Mutating a Minibinder Against a Fungal 3CxxC-Type Domain

The target was a 3CxxC-type domain-containing protein from Orbilia oligospora.

Target sequence: MAKSFFHGANGSRNSGSSDFRPSGRAKEPPKTWYLFEEYHDKIREKVQGVIFSSNIQDSDCEGERNLTGSFRCSNSSCEHVWFSGKIAAIIRKYNQRDSQLDYNVQVYNQRCKSCKSLGIMKLDEDAYVERVARLLKIWKGEDVPEVSHDFRQTDPHEDELWI

Starting binder sequence: QERERLRRKLRRAFREVRAEHSALQDYPDSSVDQALEAVADLMDDEFDEGDLESLRENYPIFAHFDDEELEKVIFRMFNLVQEQ

All structures and binding effects described here were predicted by computation, and none was measured.

The first trial, R15M+F78G, gave a much poorer predicted binder than the starting design. Binder Arg15, in helix 1, had rested against target Trp162, and Phe78, in helix 4, against target Thr68 and Gly85. The variant could not be placed on the target with confidence. Glycine removes the ring and tends to destabilize helices, which may have contributed.

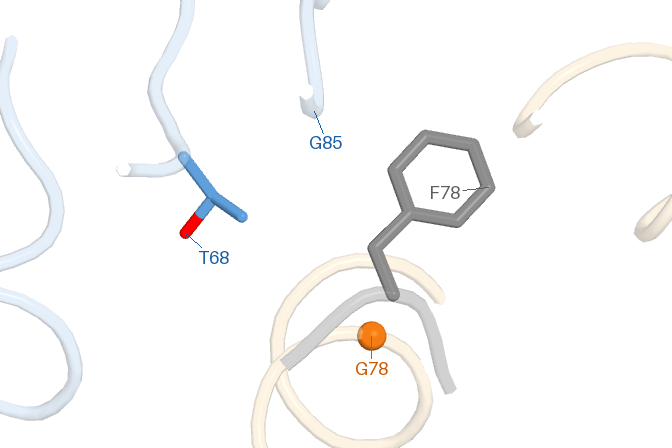
F78G near target Thr68 and Gly85, with the old side chain gray, the new one orange and target residues blue. Only one of the repeated predictions is pictured each time, with dashes for its possible hydrogen bonds; the discussion ignores those that don't recur across predictions.

R15E+F75V was also expected to be a much weaker binder. Phe75, in helix 4, had lain across target Thr68, Gly69, Phe83 and Ser84. In a shifted complex, valine touched target Phe5 and Phe83, and Glu15 found no lasting partner. A small, branched side chain probably could not cover the same surface as the ring.

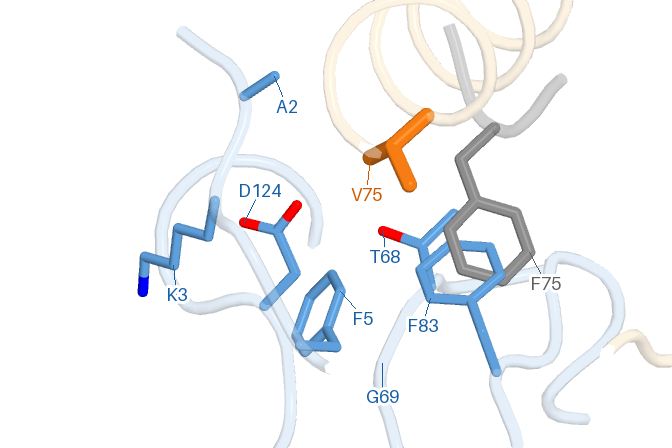
F75V with target Thr68, Gly69, Phe83 and nearby residues.

With F47R+F78W, predicted binding was about unchanged, and the starting design was retained. Binder loop residue Phe47 had packed against target Phe83 and shared a backbone hydrogen bond with it. Arg47 made no consistent contact, and Trp78 only grazed target Thr68 and Gly85. However, the binder repositioned so that its Leu42 and Met43 met target Phe83, perhaps compensating for the lost ring.

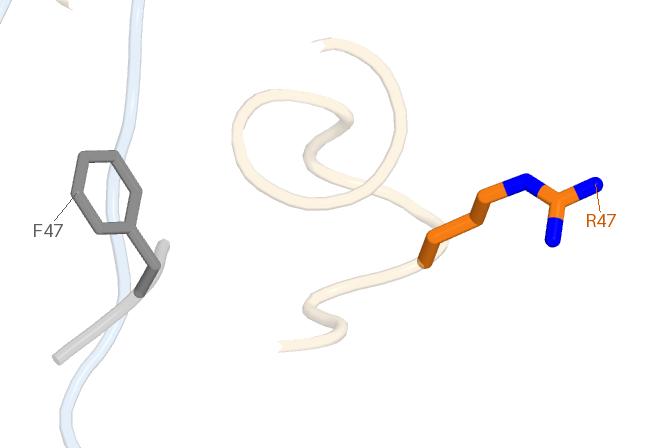
F47R, with the old binder superimposed on the new placement and no target residue close enough to draw.

F47Y+N79W produced a far poorer predicted binder, with no reliable bound arrangement. Asn79, in helix 4, had hydrogen-bonded to target Asp124 and Arg131. An amide can both donate and accept hydrogen bonds, which suits this oppositely charged pair, whereas bulky tryptophan can only donate. The effect of the added hydroxyl at binder position 47 could not be separated.

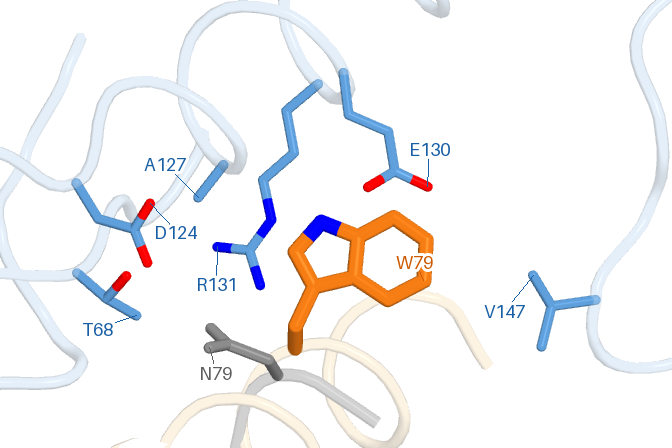
N79W with target Asp124, Arg131 and surrounding residues.

The next trial, E46D+E71D, was expected to be a much weaker binder. Glu46, in the binder loop, had packed against target Trp82 and Lys113, with a hydrogen bond to the first and a salt bridge to the second. Asp46 still touched Trp82 but lost Lys113 and bonded to target Ser84 as the binder moved. Asp71, in helix 4, kept the contact with target Phe83. Both mutations preserved charge, suggesting that reach mattered.

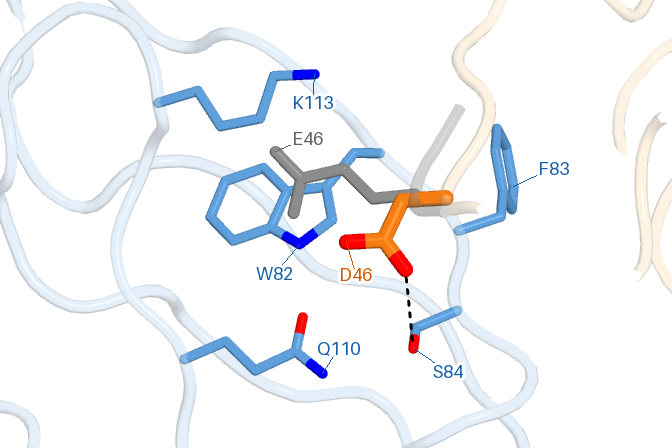
E46D with target Trp82, Ser84, Lys113 and their neighbors.

F75L+E83N was a poorer predicted binder. Of the target residues under Phe75, leucine retained only Phe83, and binder Phe78 lost target Thr68. In helix 4, Asn83 replaced a glutamate that sat close to the like-charged target Glu130, and it hydrogen-bonded to both Glu130 and Arg131. That apparent gain may have been outweighed by the lost packing.

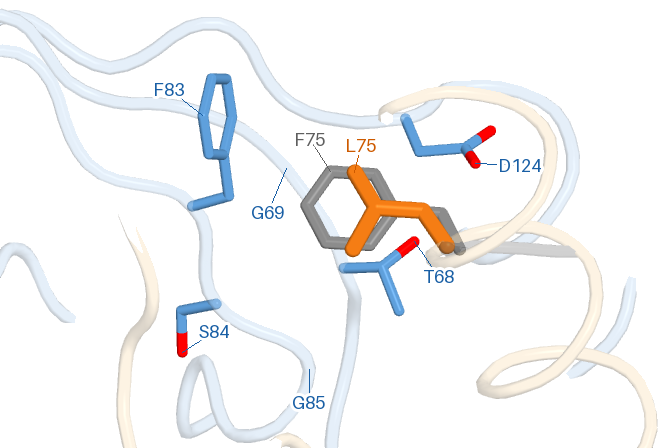
F75L with target Thr68, Gly69, Phe83, Ser84, Gly85 and Asp124.

For D48E+L52I, the prediction was a much weaker binder. Asp48, in the loop, had touched target His80, and Leu52, in helix 3, target Phe83. No confident complex emerged, so the contacts could not explain why such conservative mutations fared badly.

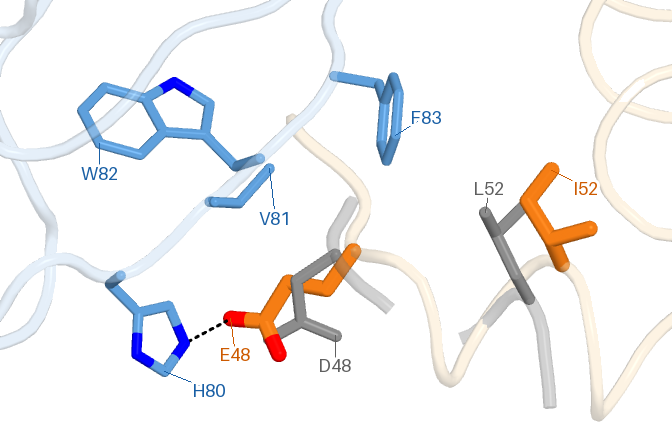
D48E and L52I beside target His80, Val81, Trp82 and Phe83.

E49M+F75Y likewise gave a far poorer predicted binder whose position was uncertain. Glu49, in helix 3, had only brushed target Phe83, whereas Phe75 had been closely engaged. Tyrosine's hydroxyl may have been hard to accommodate there, although methionine could also have been responsible.

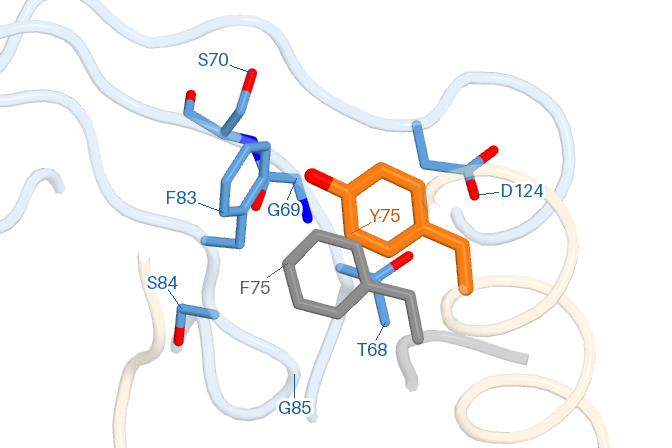
F75Y with target Thr68, Gly69, Phe83, Ser84 and nearby residues.

M43Y+Q82E was a better predicted binder and became the best design so far. Met43, in helix 2, had scarcely reached target Lys86, but tyrosine packed against it, as aromatic rings often do along a lysine side chain. In helix 4, Gln82 had leaned on target Arg131, while Glu82 contacted and hydrogen-bonded to target Asn66. Binder Glu83 also gained a salt bridge to Arg131, although Phe78 lost target Thr68. Either mutation could have supplied the benefit.

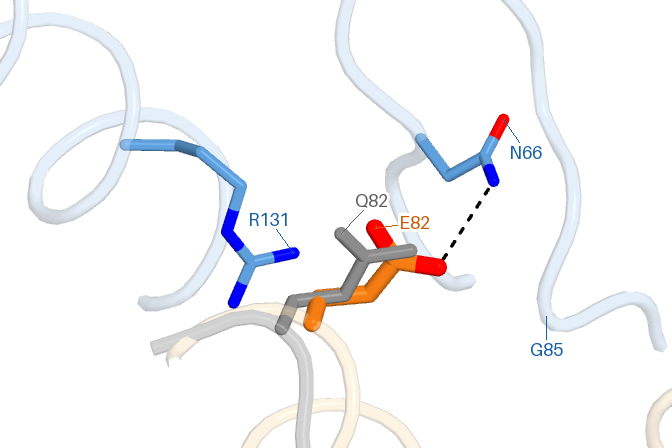
Q82E with target Asn66, Gly85 and Arg131.

Adding F47H+E49D left predicted binding roughly level, and the pair was not kept. His47 gave up target Phe83 for His80, Trp82 and Lys113, while Asp49 had no stable partner. The binder shifted, its Glu46 lost the hydrogen bond and salt bridge, and its Arg7 and Leu36 reached target Trp162. As with Arg47, new contacts seemed to offset those lost.

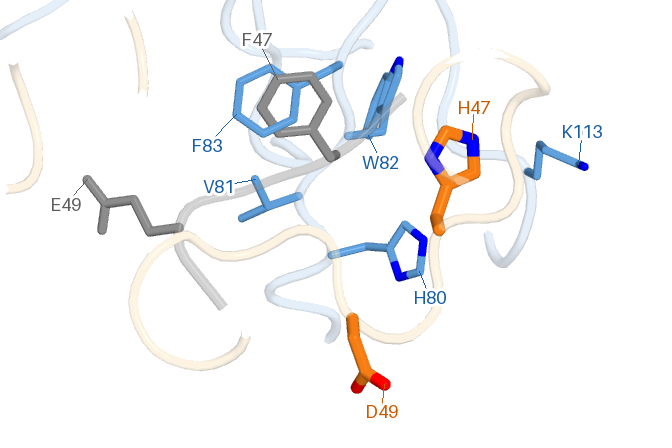
F47H and E49D near target His80, Trp82, Phe83 and Lys113, with the old binder superimposed on the new placement.

F47M+E49W was expected to be a much weaker binder than the best design so far. Both binder positions had bordered target Phe83, the first firmly and the second lightly, but the variant had no dependable placement. Since other replacements of Phe47 had been tolerated, loss of its ring alone was an unconvincing explanation.

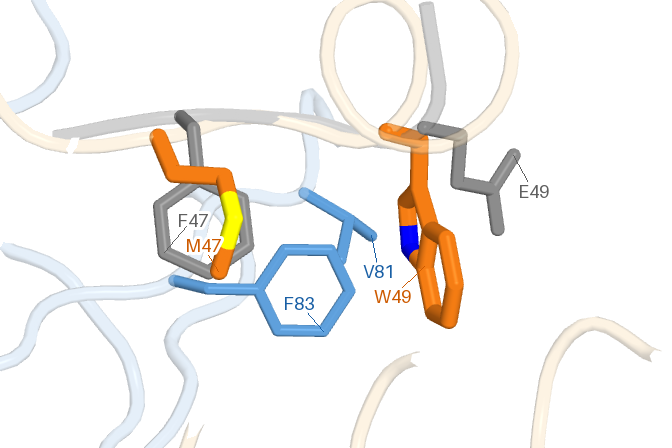
E49W and F47M near target Val81 and Phe83, with the variant superimposed on the earlier design's placement.

D29E+E46Q yielded a better predicted binder and was carried forward. Binder position 29, in helix 2, had no persistent target contact before or after. Gln46 gave up the salt bridge to target Lys113 and the hydrogen bond to Trp82 but still packed against both. In the adjusted complex, it hydrogen-bonded to target Gln110 and the backbone of Arg111. Glutamine keeps glutamate's length and adds a donor group, which plausibly suited this site, though it was not tested alone.

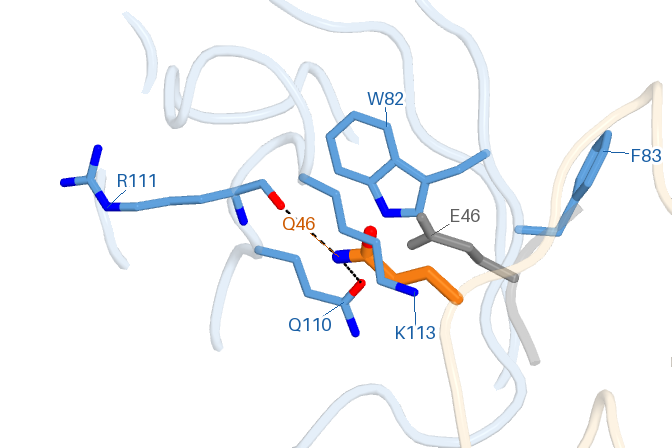
E46Q with target Trp82, Phe83, Gln110, Arg111 and Lys113.

On this new background, Q46L+E49I was a far poorer predicted binder. The binder moved, with Leu46 lying against target Trp82, Ser84 and Lys113, and Ile49 touching target Phe83 as Glu49 now did. Leucine could not make the hydrogen bonds to target Gln110 and Arg111, suggesting that packing alone was insufficient at position 46.

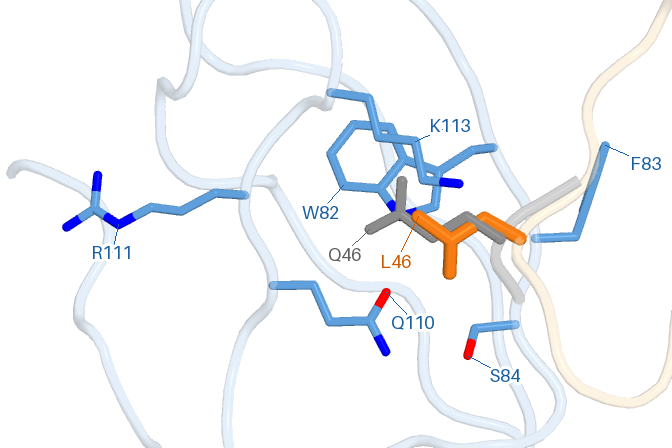
Q46L with target Trp82, Gln110, Arg111, Lys113 and adjacent residues.

D26G+P28S made little difference to predicted binding and was set aside. These binder loop positions had no sustained target contact in either form, consistent with the neutral result, although the binder's placement changed.

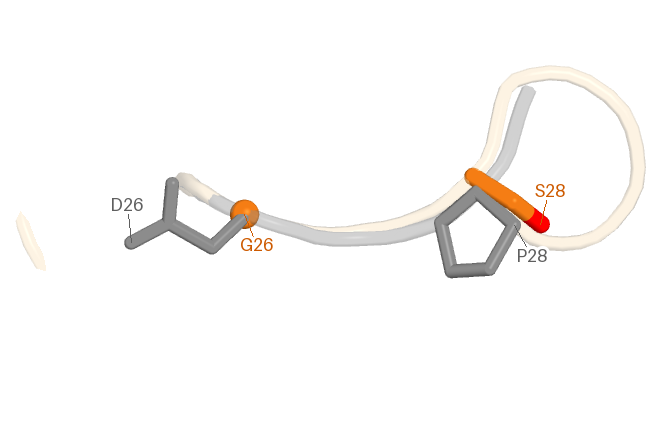
D26G and P28S, with the old binder superimposed on the new placement and no target residue near enough to show.

D44E+F78W was expected to be a much weaker binder. Glu44, in helix 2, preserved the salt bridge that Asp44 made with target Lys86, and Trp78 added target Ser84 to its contact with Gly85. Yet the complex shifted, and binder Phe75, Glu82 and Glu83 lost packing against target Ser84, Asn66 and Glu130, respectively. The larger side chains may have displaced helix 4, but Trp78 had been tolerated alongside F47R, so any penalty from it probably depended on context.

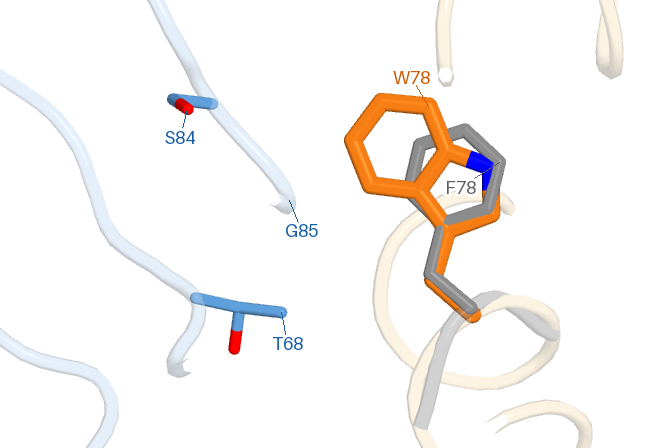
F78W with target Thr68, Ser84 and Gly85.

R18I+N79D resulted in a much poorer predicted binder. Binder position 18, in helix 1, had no regular target contact with either side chain. Asn79 had by now been hydrogen-bonding to target Thr68, Asp124 and Arg131, whereas Asp79 made only a salt bridge to Arg131. The binder moved, and its Phe75 lost target Gly69 and Ser84. Aspartate lacks the amide's donor group and may have been repelled by Asp124.

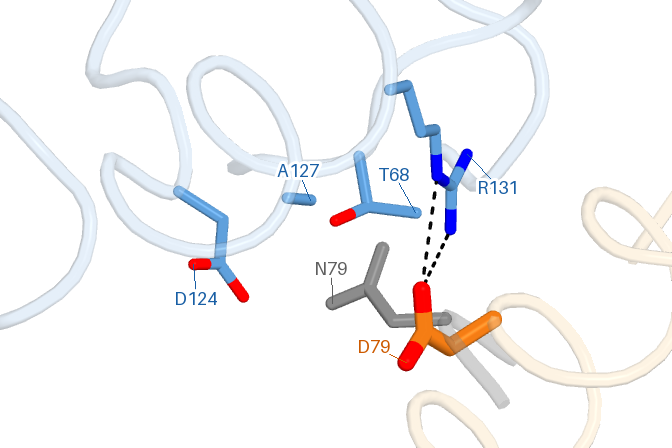
N79D with target Thr68, Asp124, Ala127 and Arg131.

A19K+E71Q was expected to be a stronger binder and was adopted. Lys19, in helix 1, made no steady contact, like the alanine before it, and Gln71 rested on target Phe83 as Glu71 had. The binder's position shifted, but these contacts did not account for the improvement.

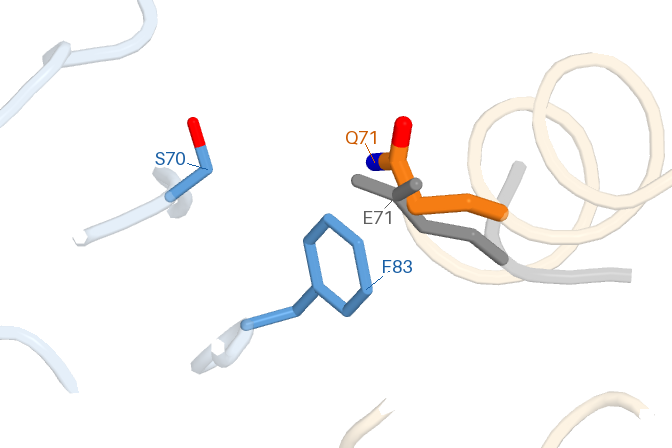
E71Q with target Ser70 and Phe83.

The best design overall thus carried A19K+D29E+M43Y+E46Q+E71Q+Q82E. It was a far better predicted binder than the starting design, with a confidently modelled interface.

Final binder sequence: QERERLRRKLRRAFREVRKEHSALQDYPESSVDQALEAVADLYDDQFDEGDLESLRENYPIFAHFDDEELQKVIFRMFNLVEEQ

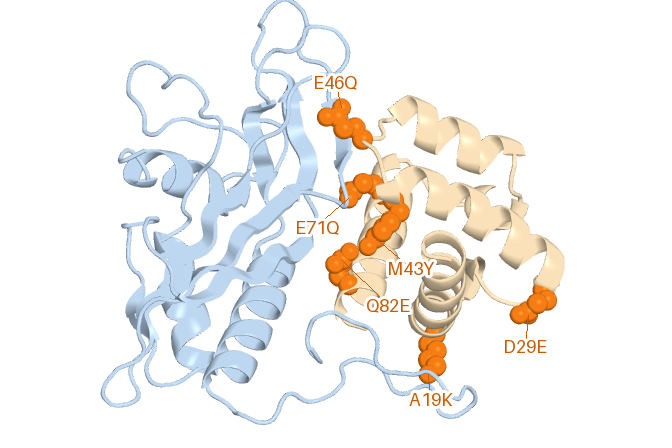
The final complex, with the target pale blue, the binder pale orange and side chains that differ from the start as orange spheres.

Because mutations came in pairs, the preferences of individual positions remain inferences. In binder helix 4, the predictions favored Phe75 spread over target Thr68, Gly69, Phe83 and Ser84, with Phe78 against Gly85 and Gln71 against Phe83. They also favored a small amide at binder position 79 linking target Thr68, Asp124 and Arg131, with Glu82 and Glu83 engaging target Asn66 and Arg131.

In helix 2 and the following loop, the favored design placed an aromatic Tyr43 and an acidic Asp44 against target Lys86, Asp45 against Lys113, and Asp48 against His80. Position 46 appeared to need a long, polar side chain, with glutamine reaching target Gln110 and the Arg111 backbone. Binder Phe47 paired with target Phe83, although rearranged complexes could do without it.

The predictions argued against valine, leucine or tyrosine at binder position 75, tryptophan or aspartate at 79, aspartate or leucine at 46, and glycine at 78. Variants with large hydrophobic residues at 49 also fared poorly, and even mutations that preserved charge or hydrophobicity at the interface could accompany large predicted losses.